The target is a bacterial phosphoribosyltransferase domain-containing protein.

Target sequence: MDKARIERSLKRMAIELWERITPEQELVIVGLNERGFATAKVLFEYLKPFHNESAIDLIQYDVKNLTHNKPLPECSEKFVLIIDDVIFSGKTMFDAVSAIISAGEPERIEVLTLLDRGHRKYPIKSNITGMTVPTKMGEHVEVMLSKEKPEQVVLFKNT

Starting minibinder sequence: MKEHLKEKLKKKLRKFLPPPGEDVFENLMEFVDKVLEYEGFTEEEKEEVKEIVREVAEENPYNSVDLKELLQFIREAIKELKELIDEEN

Computed backbone of the complex, before any changes:
């Protein structure tokens, strides 16, 4: 999948999100790991024309190395958007949701992902999905970054 | 904690939990422990709540729900329980 298709998907996702929020609503946007944060930054840029930028807190949350994280911002009574580039088993998203909810009481939590691979061990629903790419056993999908932005989706087959 | 509070929690959780023995359930129990610690439950109270969660999960078929919504539901249930405990003490 090429850059233009990724950009169209992210723009559509931003429009869908904008329809679910008000311009003044306090948002906490949590991008998961490097690729999730890169995806979140692009969505944030698409939201800025429609939303009060001072009402948005954009952060990166490293699920693989918790010691790299700053304390989570206060999320109670806020609209929390958790963004990853790919959702597969759902474990990464479960860990993020678990961390946010155990320490606070967000008003809403929405999950956004660019790619959904369809297999879930942790049945967390993606509320806004860019593309559904069902993969077979032994297949791997990766979002490739350029200049810290999603630019390509590559399918690999592991043997 | 008082028995009527235990029954209230059990009734709220009925039919919403994944079966014990799966990775999802063990990760859910870790979440429950974190919430109980955050809300200031005593160690005795934490063990009582965890036992109730396990008992409910063993008694009922798992209903398919969005796990994100389940975590929110459990979080709210534990907070309500803490408020009731504090009101009765």
């Amino acid at each position: 999948m090429d850059k233009a298709r990724i950009e169209r998907s992210l723009k559509r996702m931003a429009i869908e999100l904008w329809e679910r929020i008000t311009p003044e609503q306090e948002l906490v946007i949590v991008g998961l790991n490097e690729r999730g944060f890169a995806t979140a930054k692009v969505l944030f840029e698409y939201l800025k024309p429609f939303h009060n930028e001072s009402a948005i807190d954009l952060i990166q949350y490293d699920v693989k190395n918790l010691t790299h994280n700053k304390p989570l911002p206060e999320c109670s009574e806020k609209f929390v958007l958790i963004i990853d580039d790919v959702i597969f088993s759902g474990k990464t998203m479960f860990d993020a949701v678990s961390a946010i909810i155990s320490a606070g009481e967000p008003e809403r939590i929405e999950v956004l992902t660019l790619l959904d691979r369809g297999h879930r061990k942790y049945p967390i629903k993606s509320n806004i999905t860019g593309m559904t790419v069902p993969t077979k056993m032994g297949e791997h999908v990766e979002v490739m970054l350029s200049k810290e932005k999603p630019e390509q989706v590559v399918l690999f087959k592991n043997t | 904690m008082k028995e009527h509070l235990k029954e209230k929690l059990k009734k709220k959780l009925r039919k919403f939990l994944p079966p014990p023995g799966e990775d999802v359930f063990e990760n859910l129990m870790e979440f429950v422990d974190k919430v109980l610690e955050y809300e200031g439950f005593t160690e005795e109270e934490k063990e009582e709540v965890k036992e109730i969660v396990r008992e409910v999960a063993e008694e009922n078929p798992y209903n398919s729900v969005d796990l994100k919504e389940l975590l929110q539901f459990i979080r709210e249930a534990i907070k309500e329980l803490k408020e009731l405990i504090d009101e009765e003490n």

Nothing here was measured: the structures and all effects on binding are computed predictions.

## Candidate 1: positions 27 and 68

If you change the binder's asparagine 27 to leucine and lysine 68 to aspartate, predicted binding drops sharply. In the starting design, our first baseline, Asn27 hydrogen-bonds to target Tyr122, while Lys68 lies along target Ile109, Val111 and Ile124 and bonds to Asn127. Leucine's side chain cannot hydrogen-bond, and aspartate lacks lysine's reach. Either could matter, but the variant has no reliable modelled placement to inspect.

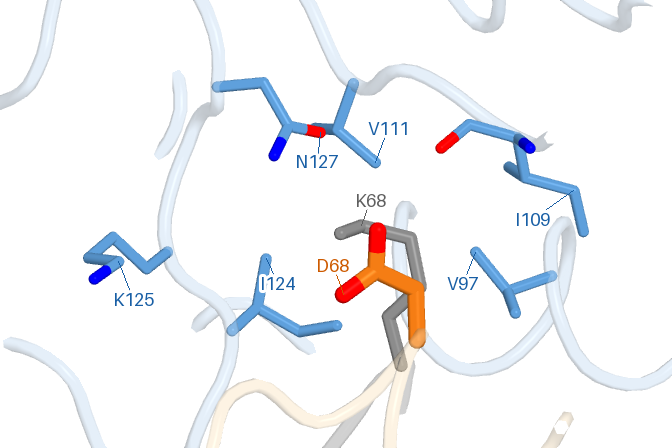
Lysine 68 to aspartate, with the old side chain gray, the new one orange, and target residues including Ile109, Val111 and Asn127 blue. Each close-up shows one of several predicted models, with close polar atoms joined by dashes; the text goes by what most predictions agree on, which may be fewer bonds.

## Candidate 2: positions 23 and 64

With aspartate 23 to glutamate and serine 64 to proline, the binder's predicted hold tightens. Asp23 only grazes target Tyr122; glutamate, a methylene longer, hydrogen-bonds to it and forms a salt bridge with target Lys121. Pro64 brushes target Pro123 and may stiffen its own loop, and binder Lys68 gains a bond to the backbone of target Lys125. The credit cannot be divided, and both swaps enter the baseline.

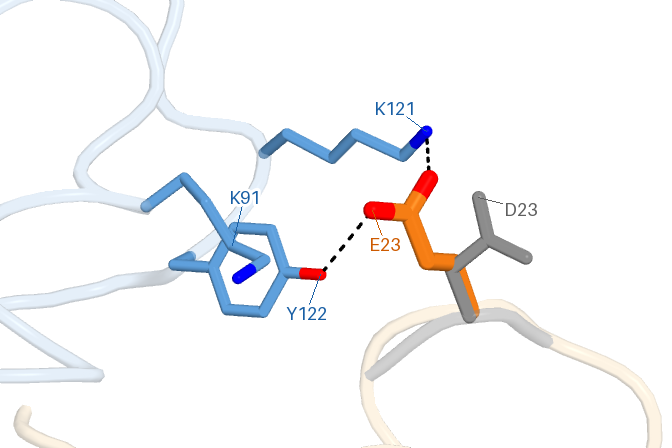
Aspartate 23 to glutamate, beside target Lys91, Lys121 and Tyr122.

## Candidate 3: position 62

The tyrosine 62 to proline variant is predicted to bind far more weakly than the baseline. Neither residue keeps a contact with the target from this loop, so the contacts don't explain the loss. Proline may force a backbone shape that the loop cannot accommodate.

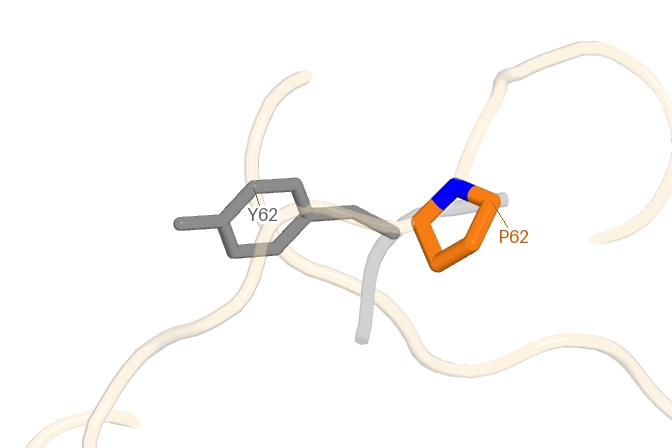
Tyrosine 62 to proline, with no target residue near enough to draw.

## Candidate 4: position 71

Against the target, the leucine 71 to methionine form is predicted to perform better than the baseline. From the binder's fourth helix, Leu71 rests on target Phe94 and Val97. Methionine keeps those partners and also meets Ser98. Its flexible, unbranched chain probably fits this largely nonpolar helix face more closely. Met71 is carried forward.

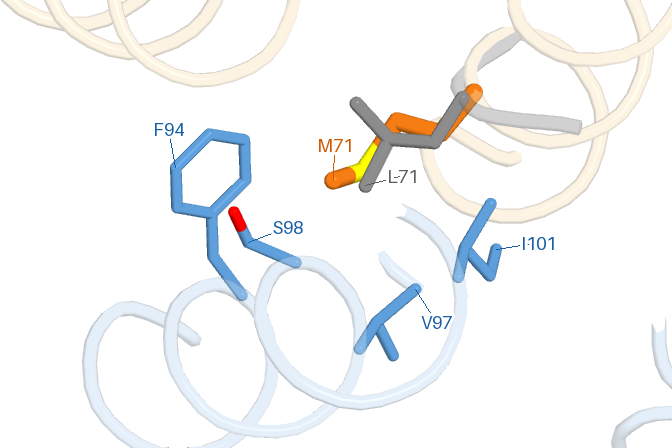
Leucine 71 to methionine, against target Phe94, Val97, Ser98 and Ile101.

## Candidate 5: positions 66 and 72

After aspartate 66 to tryptophan and glutamine 72 to tyrosine, computed affinity is greatly reduced. In the baseline, loop residue Asp66 hydrogen-bonds to the backbone of target Lys125, and Gln72 sits against target Ile101 and Ile109. Large rings might disrupt that bond or crowd the surface, though the modelled complex is too uncertain to tell.

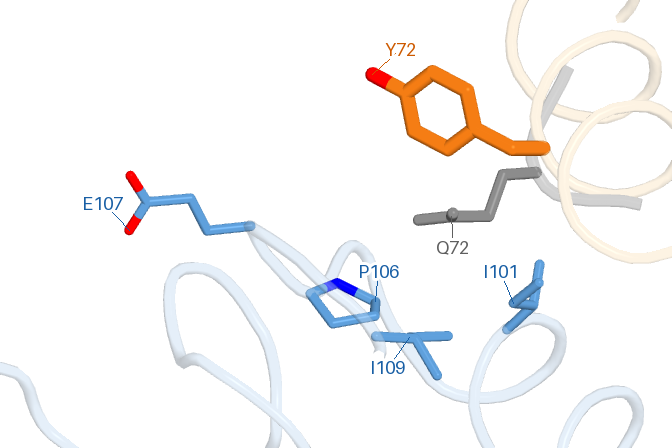
Glutamine 72 to tyrosine, near target Ile101, Pro106, Glu107 and Ile109.

## Candidate 6: positions 28 and 75

Swapping leucine 28 to valine and arginine 75 to tyrosine is predicted to be a strongly affinity-reducing change. Leu28 only skims target Phe94, whereas Arg75 bonds to the backbone of target Ile101 and lies against Glu105. Losing a long, positive hydrogen-bond donor seems the likelier cause, but the swaps come together and yield no dependable pose.

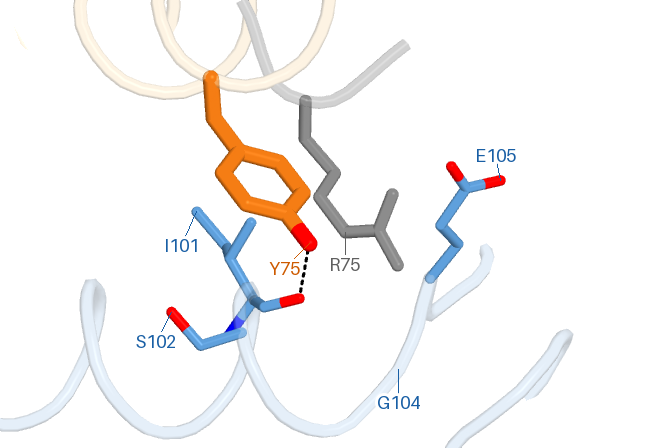
Arginine 75 to tyrosine, near target Ile101, Ser102, Gly104 and Glu105.

## Candidate 7: positions 23 and 64

If you change glutamate 23 to tryptophan and proline 64 to methionine, modelled binding falls steeply. Trp23 still lies against target Lys121 and Tyr122, but the salt bridge and hydrogen bond are gone, and binder Val24 leaves Lys121. Met64 makes fuller contact with target Pro123 than proline does. Apparently that packing cannot repay the lost polar bonds, the lost loop rigidity, or both.

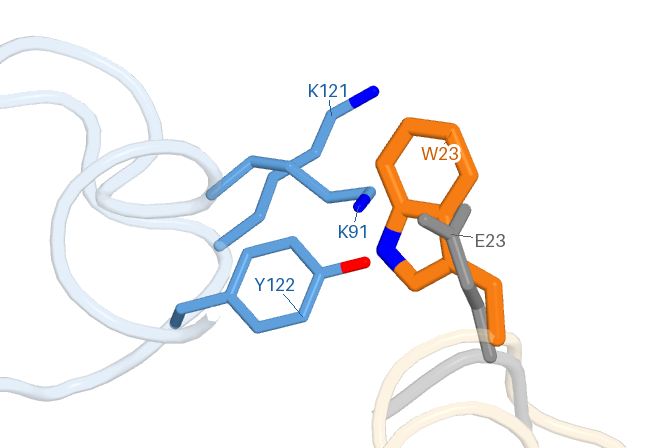
Glutamate 23 to tryptophan, beside target Lys91, Lys121 and Tyr122.

## Candidate 8: positions 38 and 68

With tyrosine 38 to glutamate and lysine 68 to methionine, the predicted hold loosens greatly. Tyr38, on the binder's second helix, covers target Ala103 and bonds to its backbone. Methionine can mimic the nonpolar stem of Lys68, but has no amine to offer target Asn127 or the Lys125 backbone. No trustworthy pose emerges, so the loss of these anchors is an inference.

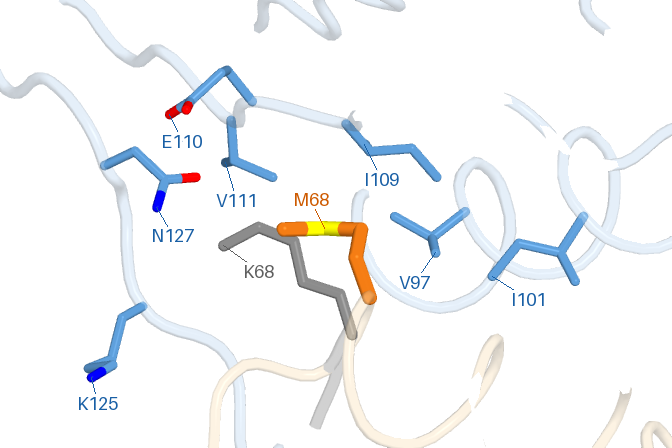
Lysine 68 to methionine, among target residues including Ile109, Val111, Lys125 and Asn127.

## Candidate 9: positions 23 and 72

The variant with glutamate 23 to tryptophan and glutamine 72 to valine is expected to be a weaker binder than the baseline. Trp23 gives up glutamate's polar bonds and merely brushes target Lys121 and Tyr122. The short Val72 scarcely reaches target Ile101 and Ile109, where glutamine sits comfortably. Both sites thin out, and new packing by binder Asn27 and Lys68 evidently does not compensate.

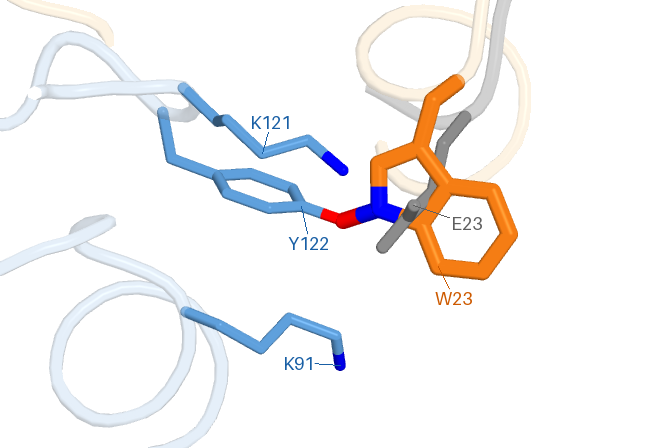
Glutamate 23 to tryptophan, shown with target Lys91, Lys121 and Tyr122.

## Candidate 10: position 28

The leucine 28 to methionine form performs worse than the baseline in the prediction. Methionine settles against target Phe94, which leucine hardly reaches, so the contacts alone don't account for this. Perhaps leucine better supports the packing of the binder's own second helix.

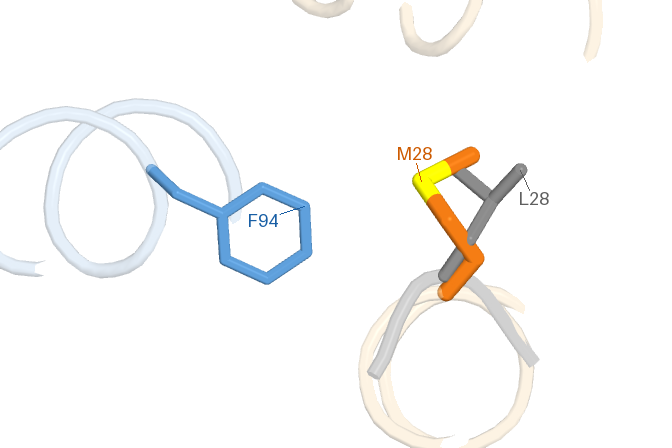
Leucine 28 to methionine, next to target Phe94.

## Candidate 11: positions 68 and 75

After lysine 68 to glutamate and arginine 75 to glutamate, predicted affinity is much reduced. Both original side chains donate hydrogen bonds to the target backbone, at Lys125 and Ile101 respectively, and a carboxylate cannot do that. Glu75 would also put a negative charge near target Glu105. This is chemical reasoning only, since the variant cannot be placed with confidence.

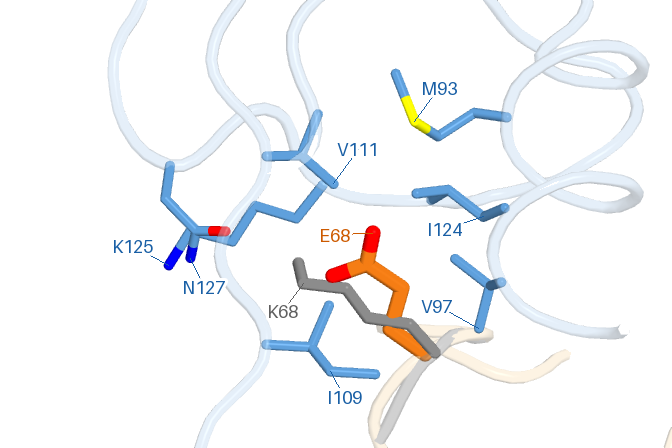
Lysine 68 to glutamate, laid onto the baseline's pose, with target residues including Val111, Lys125 and Asn127.

## Candidate 12: positions 23 and 27

Swapping glutamate 23 to arginine and asparagine 27 to phenylalanine costs a great deal of computed affinity. Arg23 loses steady contact with the target, plausibly repelled by target Lys121, glutamate's former partner. Phe27 touches target Phe94 and Tyr122 but lacks asparagine's hydrogen bond to the tyrosine. Binder Val24 also comes off Lys121 and Tyr122, suggesting that this end of the helix loosens.

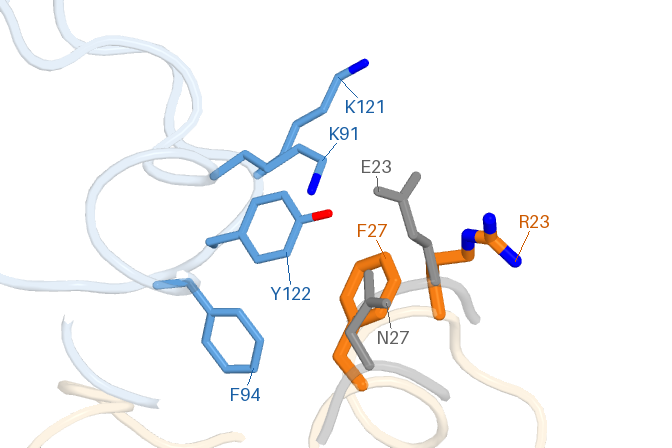
Glutamate 23 to arginine and asparagine 27 to phenylalanine, near target Lys91, Phe94, Lys121 and Tyr122.

## Candidate 13: positions 34 and 72

If you change lysine 34 to leucine and glutamine 72 to leucine, predicted binding goes far down. In the baseline, Lys34 only grazes target Ser98 and Ser102, while Gln72 rests on target Ile101 and Ile109, neighbours that ought to suit leucine. These contacts offer no clear explanation, and the variant's own placement is unreliable.

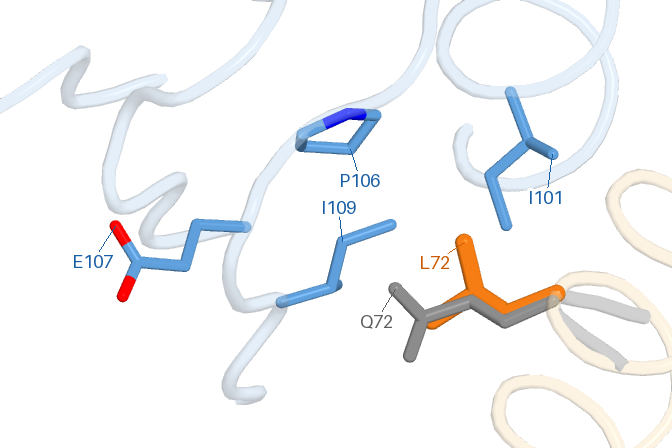
Glutamine 72 to leucine, laid onto the baseline's pose, near target Ile101, Pro106, Glu107 and Ile109.

## Candidate 14: positions 24 and 75

With valine 24 to methionine and arginine 75 to tyrosine, the modelled hold becomes much looser. Val24 normally nestles against target Lys121 and Tyr122, and Arg75 bonds to the backbone of target Ile101. As in candidate 6, no convincing pose results. Tyr75 is common to both, which strengthens the suspicion against it without clearing Met24.

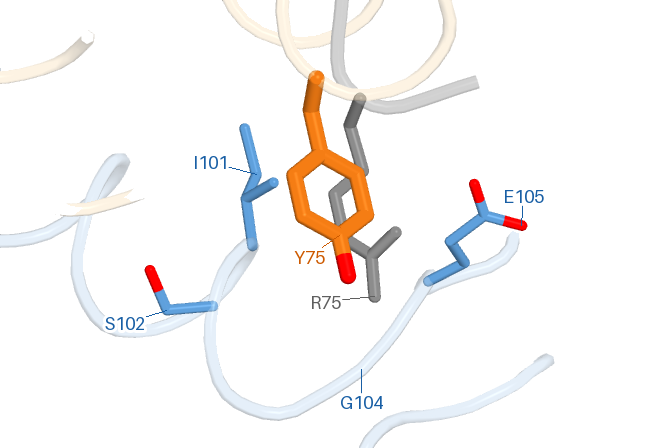
Arginine 75 to tyrosine, shown with target Ile101, Ser102, Gly104 and Glu105.

## Candidate 15: positions 64 and 65

The variant with proline 64 to isoleucine and valine 65 to phenylalanine is predicted to bind more weakly than the baseline. Both loop positions only skim target Pro123 before and after, with Phe65 also brushing target Lys125. The added bulk buys little interface, and removing proline may leave the loop less ordered.

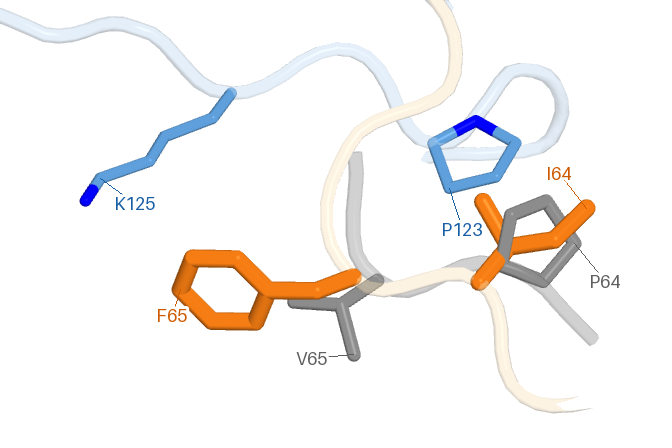
Proline 64 to isoleucine and valine 65 to phenylalanine, beside target Pro123 and Lys125.

## Candidate 16: positions 72 and 76

The form with glutamine 72 to leucine and glutamate 76 to lysine is predicted to outperform the baseline. Leu72 stays on target Ile101 and trades Ile109 for Pro106. Glu76 has no lasting target contact, whereas Lys76 meets target Glu105, probably a better match of charge, although no salt bridge appears between them. Binder Lys68 also gains packing on target Glu110 and Ile124.

Candidate 13 contains Leu72 too, so either Leu34 is the trouble there or Lys76 supplies the benefit here, or both. Leu72 and Lys76 join the baseline.

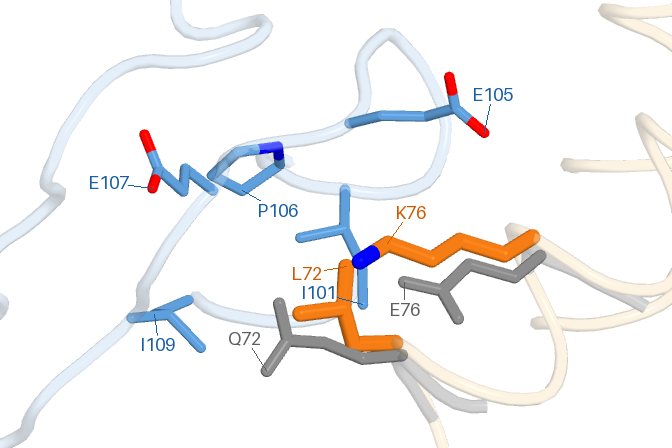
Glutamine 72 to leucine and glutamate 76 to lysine, near target residues including Ile101, Glu105 and Pro106.

## Candidate 17: positions 23 and 71

After glutamate 23 to tryptophan and methionine 71 to leucine, expected affinity is sharply reduced. Trp23 again touches target Lys121 and Tyr122 without glutamate's polar bonds, and Leu71 keeps target Phe94 but loses Val97 and Ser98. Binder Arg75 gains a salt bridge to target Glu105 and a bond to the Ser102 backbone, apparently too little to offset the losses.

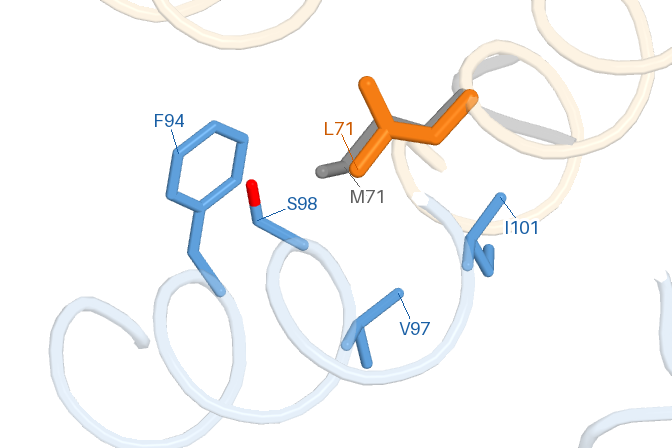
Methionine 71 to leucine, against target Phe94, Val97, Ser98 and Ile101.

## Candidate 18: positions 20 and 71

Swapping proline 20 to methionine and methionine 71 to leucine is modelled as a strongly affinity-reducing change. Loop position 20 has no steady target contact either way, and this time Leu71 retains target Phe94, Val97 and Ser98. Binder Lys68 slips off target Glu110, but the contacts otherwise explain little. A poorer fit at 71 would agree with candidate 4, and losing proline may also relax the loop.

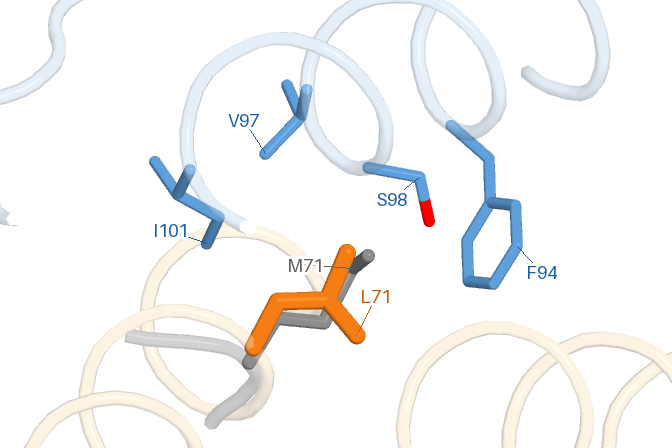
Methionine 71 to leucine, shown with target Phe94, Val97, Ser98 and Ile101.

## The resulting design

The best design overall is candidate 16, predicted to bind far better than the start. It carries aspartate 23 to glutamate, serine 64 to proline, leucine 71 to methionine, glutamine 72 to leucine and glutamate 76 to lysine, and its interface is modelled with confidence.

Final sequence: MKEHLKEKLKKKLRKFLPPPGEEVFENLMEFVDKVLEYEGFTEEEKEEVKEIVREVAEENPYNPVDLKELMLFIRKAIKELKELIDEEN

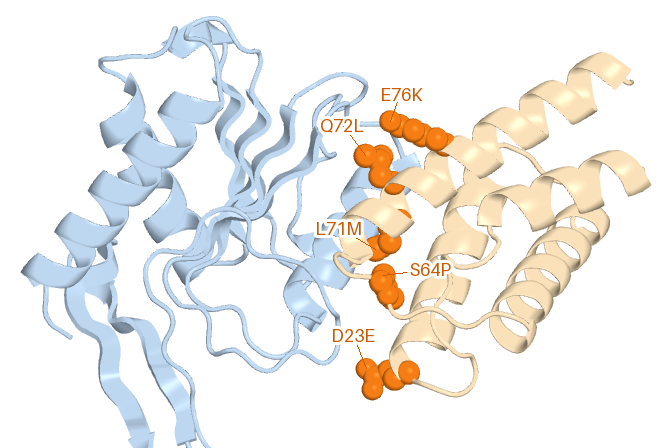
The whole final complex, with the target pale blue, the binder pale orange, and side chains that differ from the start as orange spheres.

## What the target wants

The predictions favor a nonpolar centre over the target helix bearing Phe94, Val97 and Ile101. Binder Phe31, Leu67, Met71 and Leu72 supply it, and the flexible methionine at 71 is the only gain isolated by a single swap.

Around that centre, they favor polar side chains with suitable reach and charge: glutamate at binder position 23 for target Lys121 and Tyr122, asparagine at 27 for the same tyrosine, and lysine at 68, whose stem crosses target Ile109 and Val111 while its tip bonds to Asn127 and Lys125. Binder Arg75, Lys76 and Lys79 provide positive charge around target Glu105. Binder Tyr38, Asp66, Leu67 and Arg75 hydrogen-bond to the target's backbone. Most of these preferences rest on paired swaps or on the modelled structure alone, so they are less certain.

The predictions argue against acids at binder positions 68 and 75, against trading hydrogen-bonding side chains for bulky rings, and against proline at 62, while every candidate that removes Pro20 or Pro64 fares worse. Nor do they reward contact for its own sake: methionine at 28 touches the target more than leucine does, yet is predicted to bind less well.